Mutations in a nanobody directed at a cytokinin riboside 5'-monophosphate phosphoribohydrolase

The target was cytokinin riboside 5'-monophosphate phosphoribohydrolase from Phycisphaerae.

Target sequence: MKSIGVYCASSQNLEPCFHDAAKVIGRELATKNLSLVYGGGCIGLMGEVATVAAEHGGEVVGVITHKLVAHEQANEKCDELIVVDTMQERRTLMMQRSDGFIVLPGGIGTYEEFFEVLVGRQLGDHTKPIGIVNVDGYFDPLLAMLEHGIERNFMRPALRQLMFIDQCPDAVLDYVASGATDQPSPEDILPMHGTGPSPN

Starting nanobody, numbered sequentially: QVQLVESGGGLVQPGRSLRLSCAASGYTIRGKIMAWYRQAPGKQRELVASIYGYGSTNYADSVKGRFTISRDNGKNTVYLQMNSLKPEDTAVYYCNVIWYNYWGQGTQVTVSS

Modelled complex:
């Protein structure tokens, strides 16, 4: 385990608890000598994670699109800043450069990133640990929707094994940094296609 | 520091009722999906009932109409009312926060004549 991808908000002026969680993650990554892989911007929680990691001597790798350089205020102080053409390339490179993932509170872009790494686990494209820092219950509605999908048989119950969720940032980071993951068998995690009885 | 403590299990005759309680400490259940699972000897743990933060409930087919899950957020407690108990309901019952790895020690329910 050498690097952790962090997905979180680019929005500003959030409640203090969200900022506090971002600062803990940034500091603890540096303390554990784990490289931060993130969206490459200076704004919001993403900028805060990167700033705190760098202040504590951590390595920071940013990945940003040409389109977002101005809007997210690309972080020129990254140890490596990689500029790509598309959001798809950004997500792909962030995933490739990360040995595990942490999801902090964020908006729809964070949800997109989370679901992409989750689908990758479900399909067996990777076995990297995924942790969610559920600060102040922020993700409770999202987890309710996932549970509803399992209840209605759109997803298998083993999906619950693909992520670690805690309110405490330290607990989530300890889990992800351990690198230990339980990968369910394909029989338990993949949707089963029903087949009708063969005629005759 | 998170603790889930189940209580209310026991030995009962078929057709009788029990009420299980799960008290949480070090963690608030408000907004969380709470569940009861059960595990009979030699079997896998199975979901019995769940309740969403907004009060919506779900039940395994084997217990529908007989069991009722409820929550009291003020007391940080979840309940399972088990009516018309059958020998097949014999198991250790566990309280869980769905999506989290928070489990209690379990409470034994035995239904036999």
């Amino acid at each position: 385990m050498k690097s952790i991808g962090v997905y979180c908000a680019s929005s500003q002026n959030l409640e203090p608890c969200f900022h506090d969680a971002a600062k803990v993650i940034g500091r603890e990554l540096a303390t554990k000598n784990l490289s931060l892989v993130y969206g490459g911007g200076c704004i919001g929680l993403m900028g805060e994670v990167a700033t705190v990691a760098a202040e504590h001597g951590g390595e920071v790798v940013g990945v940003i699109t040409h389109k977002l350089v101005a809007h997210e205020q690309a972080n020129e102080k990254c140890d490596e800043l990689i500029v790509v053409d598309t959001m798809q390339e950004r997500r792909t490179l962030m995933m490739q450069r990360s040995d595990g993932f942490i999801v902090l509170p964020g908006g729809i872009g964070t949800y997109e990133e989370f679901f992409e790494v989750l689908v990758g686990r479900q399909l067996g494209d990777h076995t990297k640990p995924i942790g969610i820092v559920n600060v102040d219950g922020y993700f409770d509605p999202l987890l309710a929707m996932l549970e509803h999908g399992i209840e209605r048989n759109f997803m298998r119950p083993a999906l619950r094994q693909l992520m670690f969720i805690d309110q405490c940032p330290d607990a989530v980071l300890d889990y992800v940094a351990s690198g230990a993951t339980d990968q369910p068998s394909p029989e338990d995690i993949l949707p089963m296609h029903g087949t009708g009885p063969s005629p005759n | 520091q998170v603790q889930l403590v189940e209580s209310g299990g026991g030995l009962v005759q078929p057709g009788r009722s029990l009420r299980l309680s799960c008290a949480a400490s070090g963690y608030t259940i408000r907004g969380k999906i709470m569940a009861w699972y059960r595990q009979a000897p030699g079997k896998q743990r199975e979901l019995v009932a769940s309740i969403y933060g907004y009060g919506s409930t779900n039940y395994a087919d084997s217990v529908k109409g007989r069991f009722t899950i409820s929550r009291d957020n003020g007391k940080n407690t979840v309940y399972l009312q088990m009516n018309s108990l059958k020998p097949e309901d014999t198991a250790v019952y566990y309280c869980n926060v769905i999506w989290y790895n928070y489990w209690g020690q379990g409470t034994q329910v035995t239904v036999s004549s």

All structures and binding changes described here were computational predictions, not experimental observations.

Round 1 combined the binder mutations G31->L, Y52->N and W99->F. G31 had grazed target D140, and Y52 had contacted target A144, E147, H148 and E151. W99, in CDR3, had packed against target L143, L146, I150, R160, M163 and I165, hydrogen bonding to E147 and the L143 backbone. The variant was predicted to fall far short of its parent, the starting design. It could not be placed reliably on the target, and no single mutation could be blamed.

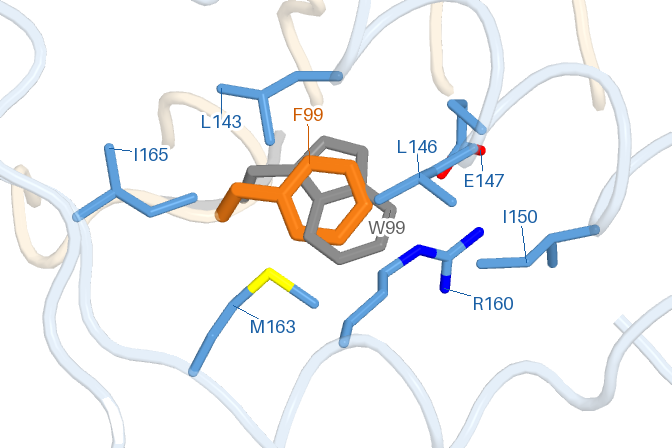
W99->F near target L143, L146, I150 and M163, with the old side chain gray, the new one orange and target residues blue. Only one of the repeated predictions is pictured each time, with dashes for its possible hydrogen bonds; the text goes by what most predictions agree on, which may be fewer bonds.

Round 2 made Y100->M in CDR3, where tyrosine had hydrogen bonded to target N134 and rested against I165 and D166. For this variant, computed affinity declined sharply. No dependable binding mode emerged, suggesting that a flexible chain could not replace the flat ring.

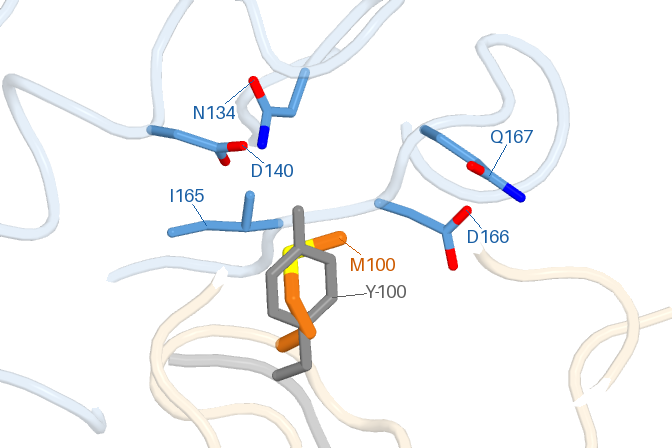
Y100->M beside target N134, I165 and D166.

Round 3 introduced W99->V, replacing the indole that lay among target L143, L146, I150, M163 and I165. The mutation pushed predicted binding steeply downward. The complex became uncertain, probably because valine was too small to cover this hydrophobic patch and had no side-chain donor for target E147.

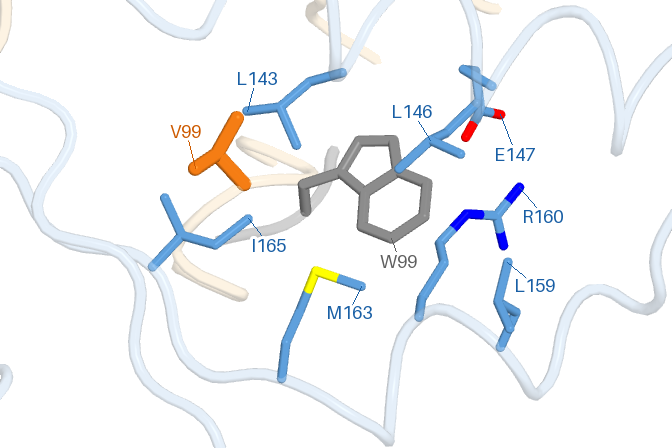
W99->V laid onto the parent's pose, with target L143, L146, M163 and I165.

Round 4 tested I98->R in CDR3, where isoleucine had leaned on target E147. The prediction pointed to a gain in affinity, and the variant became the parent. R98 formed a salt bridge with target E147 and a hydrogen bond to the N200 backbone, while binder framework residue L47 met target P199. These additions apparently outweighed the nearby like charge of target R160.

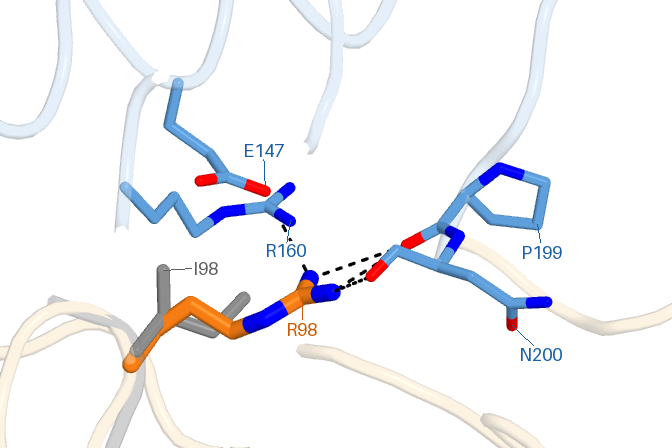
I98->R with target E147, R160, P199 and N200.

Round 5 made Y27->N in CDR1, where the parent's tyrosine had only brushed target Q167. The binder was expected to engage the target about as before, and the mutation was not kept. N27 packed against and hydrogen bonded to target Q167, but contacts elsewhere were both gained and lost, possibly cancelling any benefit.

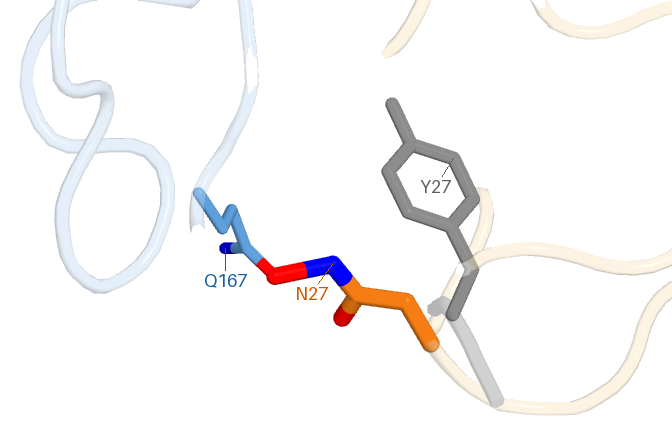
Y27->N beside target Q167.

Round 6 assessed Y100->F, removing the hydroxyl that had bonded to target N134. The variant was predicted to underperform the parent. F100 stayed against target I165 and D166 and also reached L143, but in this background the added packing seemed not to repay the lost hydrogen bond.

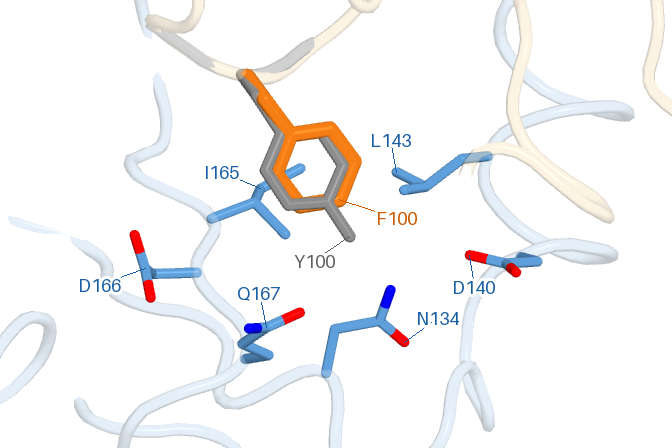
Y100->F with target N134, L143, I165 and D166.

Round 7 introduced Y52->H in CDR2. Tyrosine had packed against target A144 and E147 and hydrogen bonded to E151 and the H148 backbone. Modelled affinity held roughly steady, and the parent was retained. H52 lay against target E147 and E151 and still bonded to E151, which may have made the smaller ring an adequate substitute.

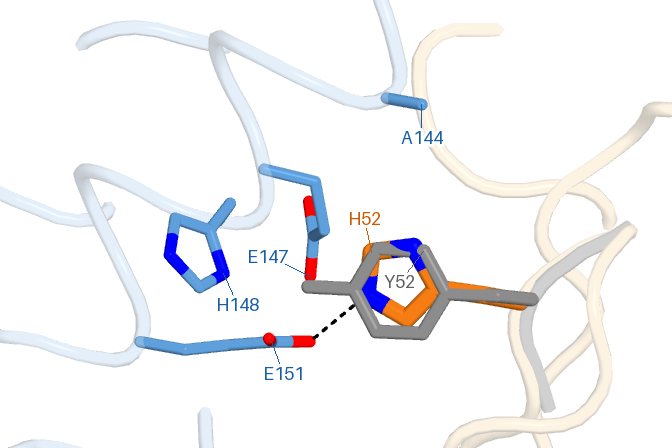
Y52->H with target A144, E147, H148 and E151.

Round 8 combined G31->N, N58->R and Y100->F. G31 had skirted target D140, N58 in CDR2 had hydrogen bonded to target E151, and Y100 to target N134. Together the mutations drove predicted binding far downward. N31 met target D140, R58 formed a salt bridge with E151, and F100 exchanged its hydrogen bond for contact with L143. Binder Y52 also lost its hold on target A144 and H148, which may have deepened the loss.

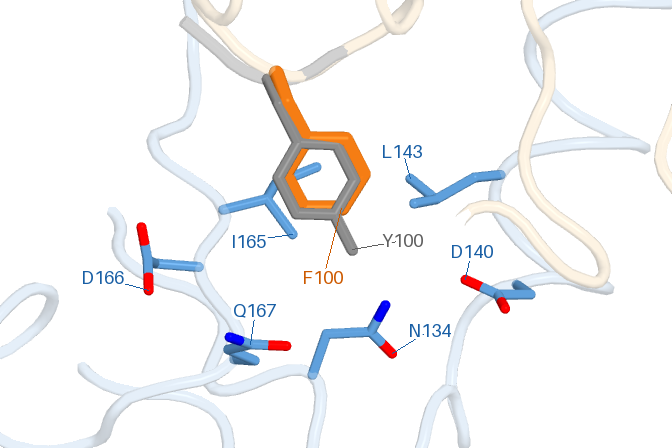
Y100->F near target N134, D140, L143 and I165.

Round 9 paired K32->R with W99->F. K32, in CDR1, had formed a salt bridge with target D140, and W99 had covered the hydrophobic patch. The computed result was a large loss in affinity, with no trustworthy complex. Since arginine preserved the charge, the smaller ring at position 99 was the likelier cause, though it was not tested alone.

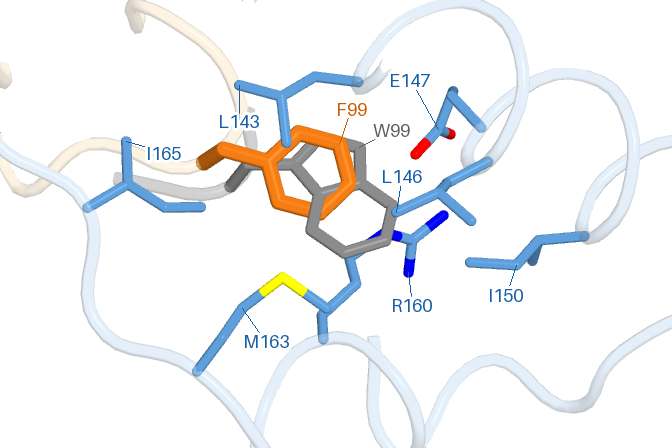
W99->F among target L143, E147, I150 and I165.

Round 10 paired Y52->R with W99->F, replacing aromatic residues that had both touched target E147. The binder was predicted to engage the target far less readily. Its placement was too uncertain to assign contacts, as with each earlier replacement of W99.

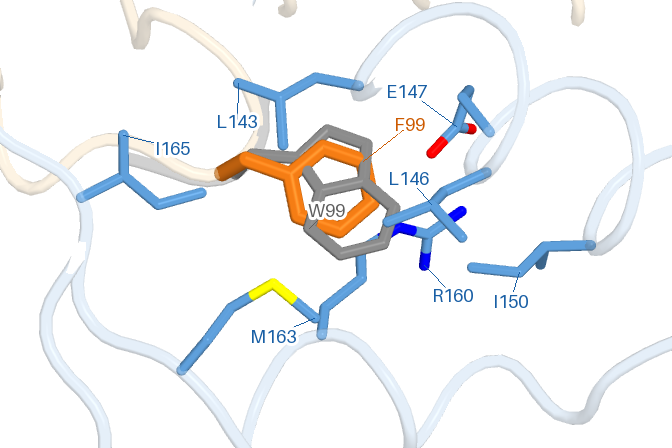
W99->F with target L146, E147, R160 and M163.

Round 11 assessed Y52->F, deleting the hydroxyl from a residue that had bonded to target E151 and the H148 backbone. The modelled variant underperformed the parent. F52 kept its packing against target A144 and E147 but lost the hydrogen bonds, and binder R98 released the target N200 backbone. Alongside the tolerated histidine, this suggested that position 52 needed a polar group on its ring.

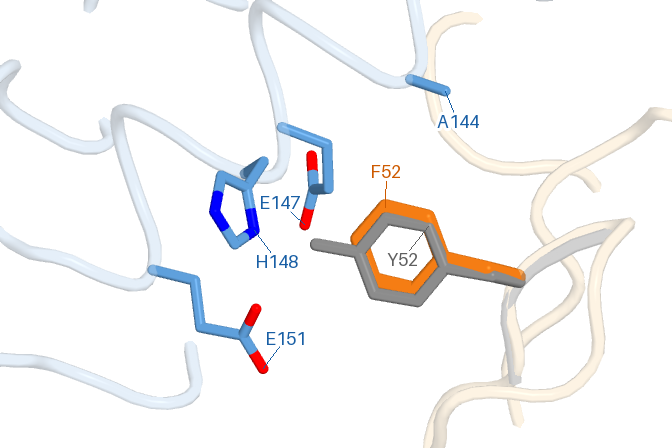
Y52->F beside target A144, E147, H148 and E151.

Round 12 combined Y52->H, N58->R and Y100->F. Y52 and N58 had each hydrogen bonded to target E151, and Y100 to target N134. For this variant, predicted affinity declined. H52 retained a bond to target E151, R58 touched it without forming a salt bridge, and F100 packed against target N134, L143, I165 and D166. The loss resembled that of Y100->F alone, although the contributions could not be separated.

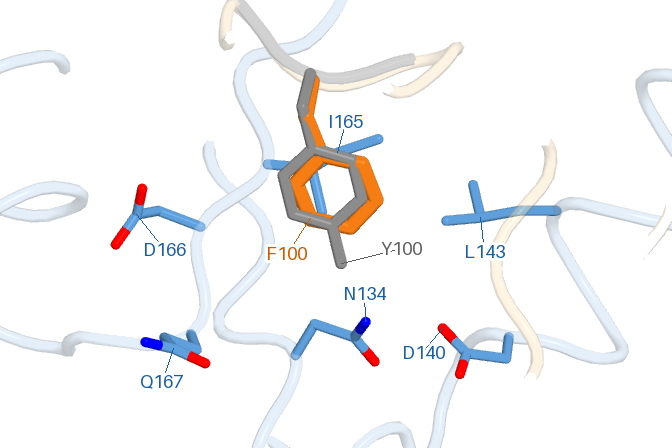
Y100->F among target N134, L143, I165 and D166.

Round 13 made Y52->D and W99->I, at residues that had contacted the target helix around E147 and the adjoining hydrophobic patch. The pair sent computed binding sharply downward, leaving no reliable complex. Losing the indole was a plausible cause, and aspartate may also have been repelled by target E147 and E151.

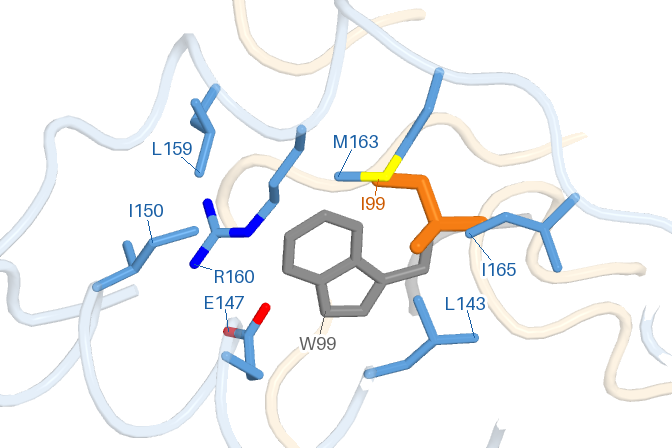
W99->I with target L143, I150, M163 and I165.

Round 14 combined Y27->I, Y52->H and N58->R. Y27 had lightly touched target Q167, while Y52 and N58 had shared target E151. The prediction indicated a gain in affinity, and all three mutations entered the parent. I27 remained marginal, H52 hydrogen bonded to target E151, R58 formed a salt bridge with it, and binder Y100 gained a hydrogen bond to target D140. Charge pairing at E151 may have helped, but R58 had also appeared in poorer variants, and no mutation could be credited alone.

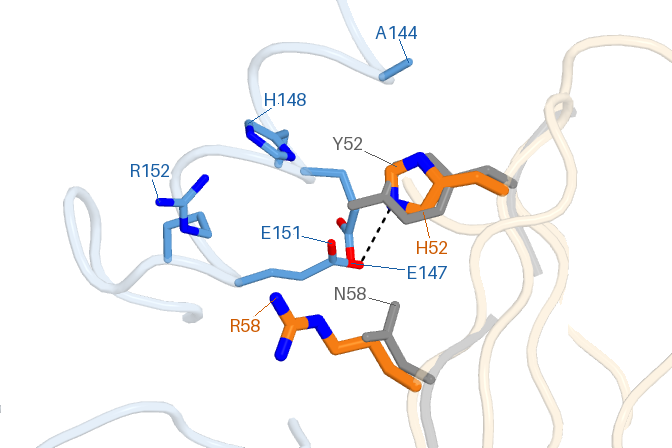
Y52->H and N58->R with target E147, H148, E151 and R152.

Round 15 paired Y54->D with Y100->F. Y54, in CDR2, had grazed target H148, and Y100 had bonded to target N134 and D140 while resting on I165. The binder was predicted to engage the target more readily and became the parent. D54 made no persistent target contact, and F100 packed against target N134, L143, I165 and D166. These contacts did not explain the gain, since F100 had packed likewise in round 12. Either D54 or the changed background may have mattered.

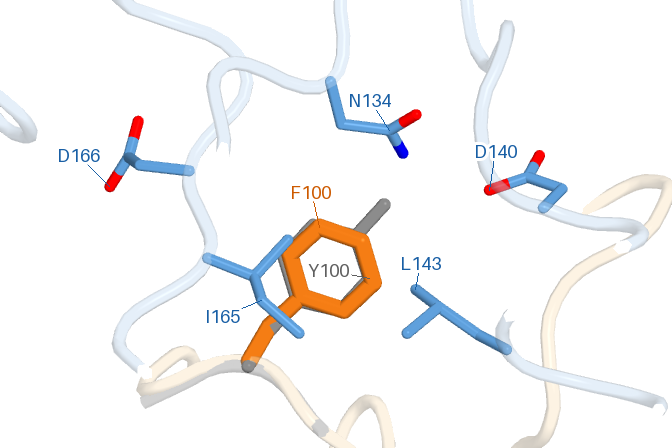
Y100->F with target N134, D140, L143, I165 and D166.

Round 16 assessed G31->R with F100->L. G31 had scarcely reached target D140, whereas F100 had spanned target N134, L143, I165 and D166. The variant was predicted to underperform the parent and was not kept. R31 lay against target D140 without a salt bridge, and L100 touched only target I165. The reduced packing was a likely cause, although R31 could have contributed.

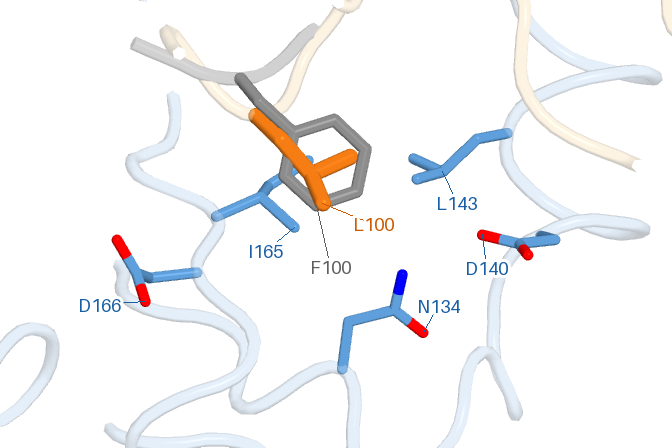
F100->L near target N134, L143, I165 and D166.

The best design came from round 15 and carried Y27->I, Y52->H, Y54->D, N58->R, I98->R and Y100->F. It was predicted to bind far better than the starting nanobody, and its interface was modelled with confidence.

Final sequence: QVQLVESGGGLVQPGRSLRLSCAASGITIRGKIMAWYRQAPGKQRELVASIHGDGSTRYADSVKGRFTISRDNGKNTVYLQMNSLKPEDTAVYYCNVRWFNYWGQGTQVTVSS

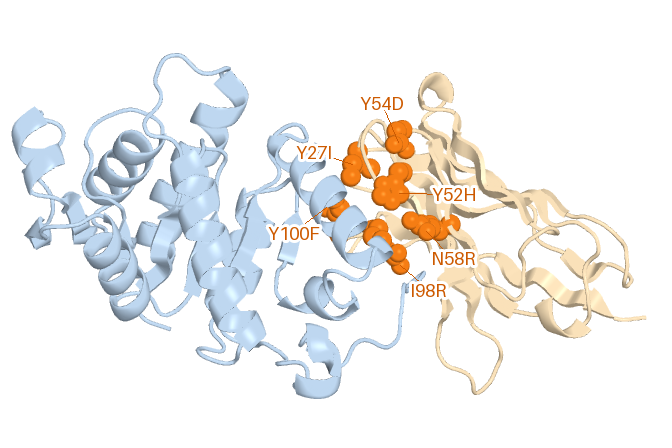
The final complex, with the target pale blue, the binder pale orange and side chains that differ from the start as orange spheres.

Overall, the predictions favored an aromatic CDR3 core flanked by partners for the target's acidic residues. The core was binder W99, covering target L143, L146, I150, M163 and I165 and bonding to E147, together with tyrosine or phenylalanine at position 100, depending on the accompanying mutations. Around it, the favored binder residues were R98 opposite target E147, the only mutation that helped when tested alone, and a hydrogen-bonding ring, tyrosine or histidine, at position 52 opposite target E151. The best design also paired binder K32, R58 and Y102 with target D140, E151 and D166, respectively, although their separate contributions were untested. Peripheral positions 27 and 54 tolerated change. The predictions disfavored phenylalanine at position 52, every variant with a nonaromatic residue at position 100, and every variant lacking W99. Variants that replaced G31 also fared poorly, but always carried other mutations.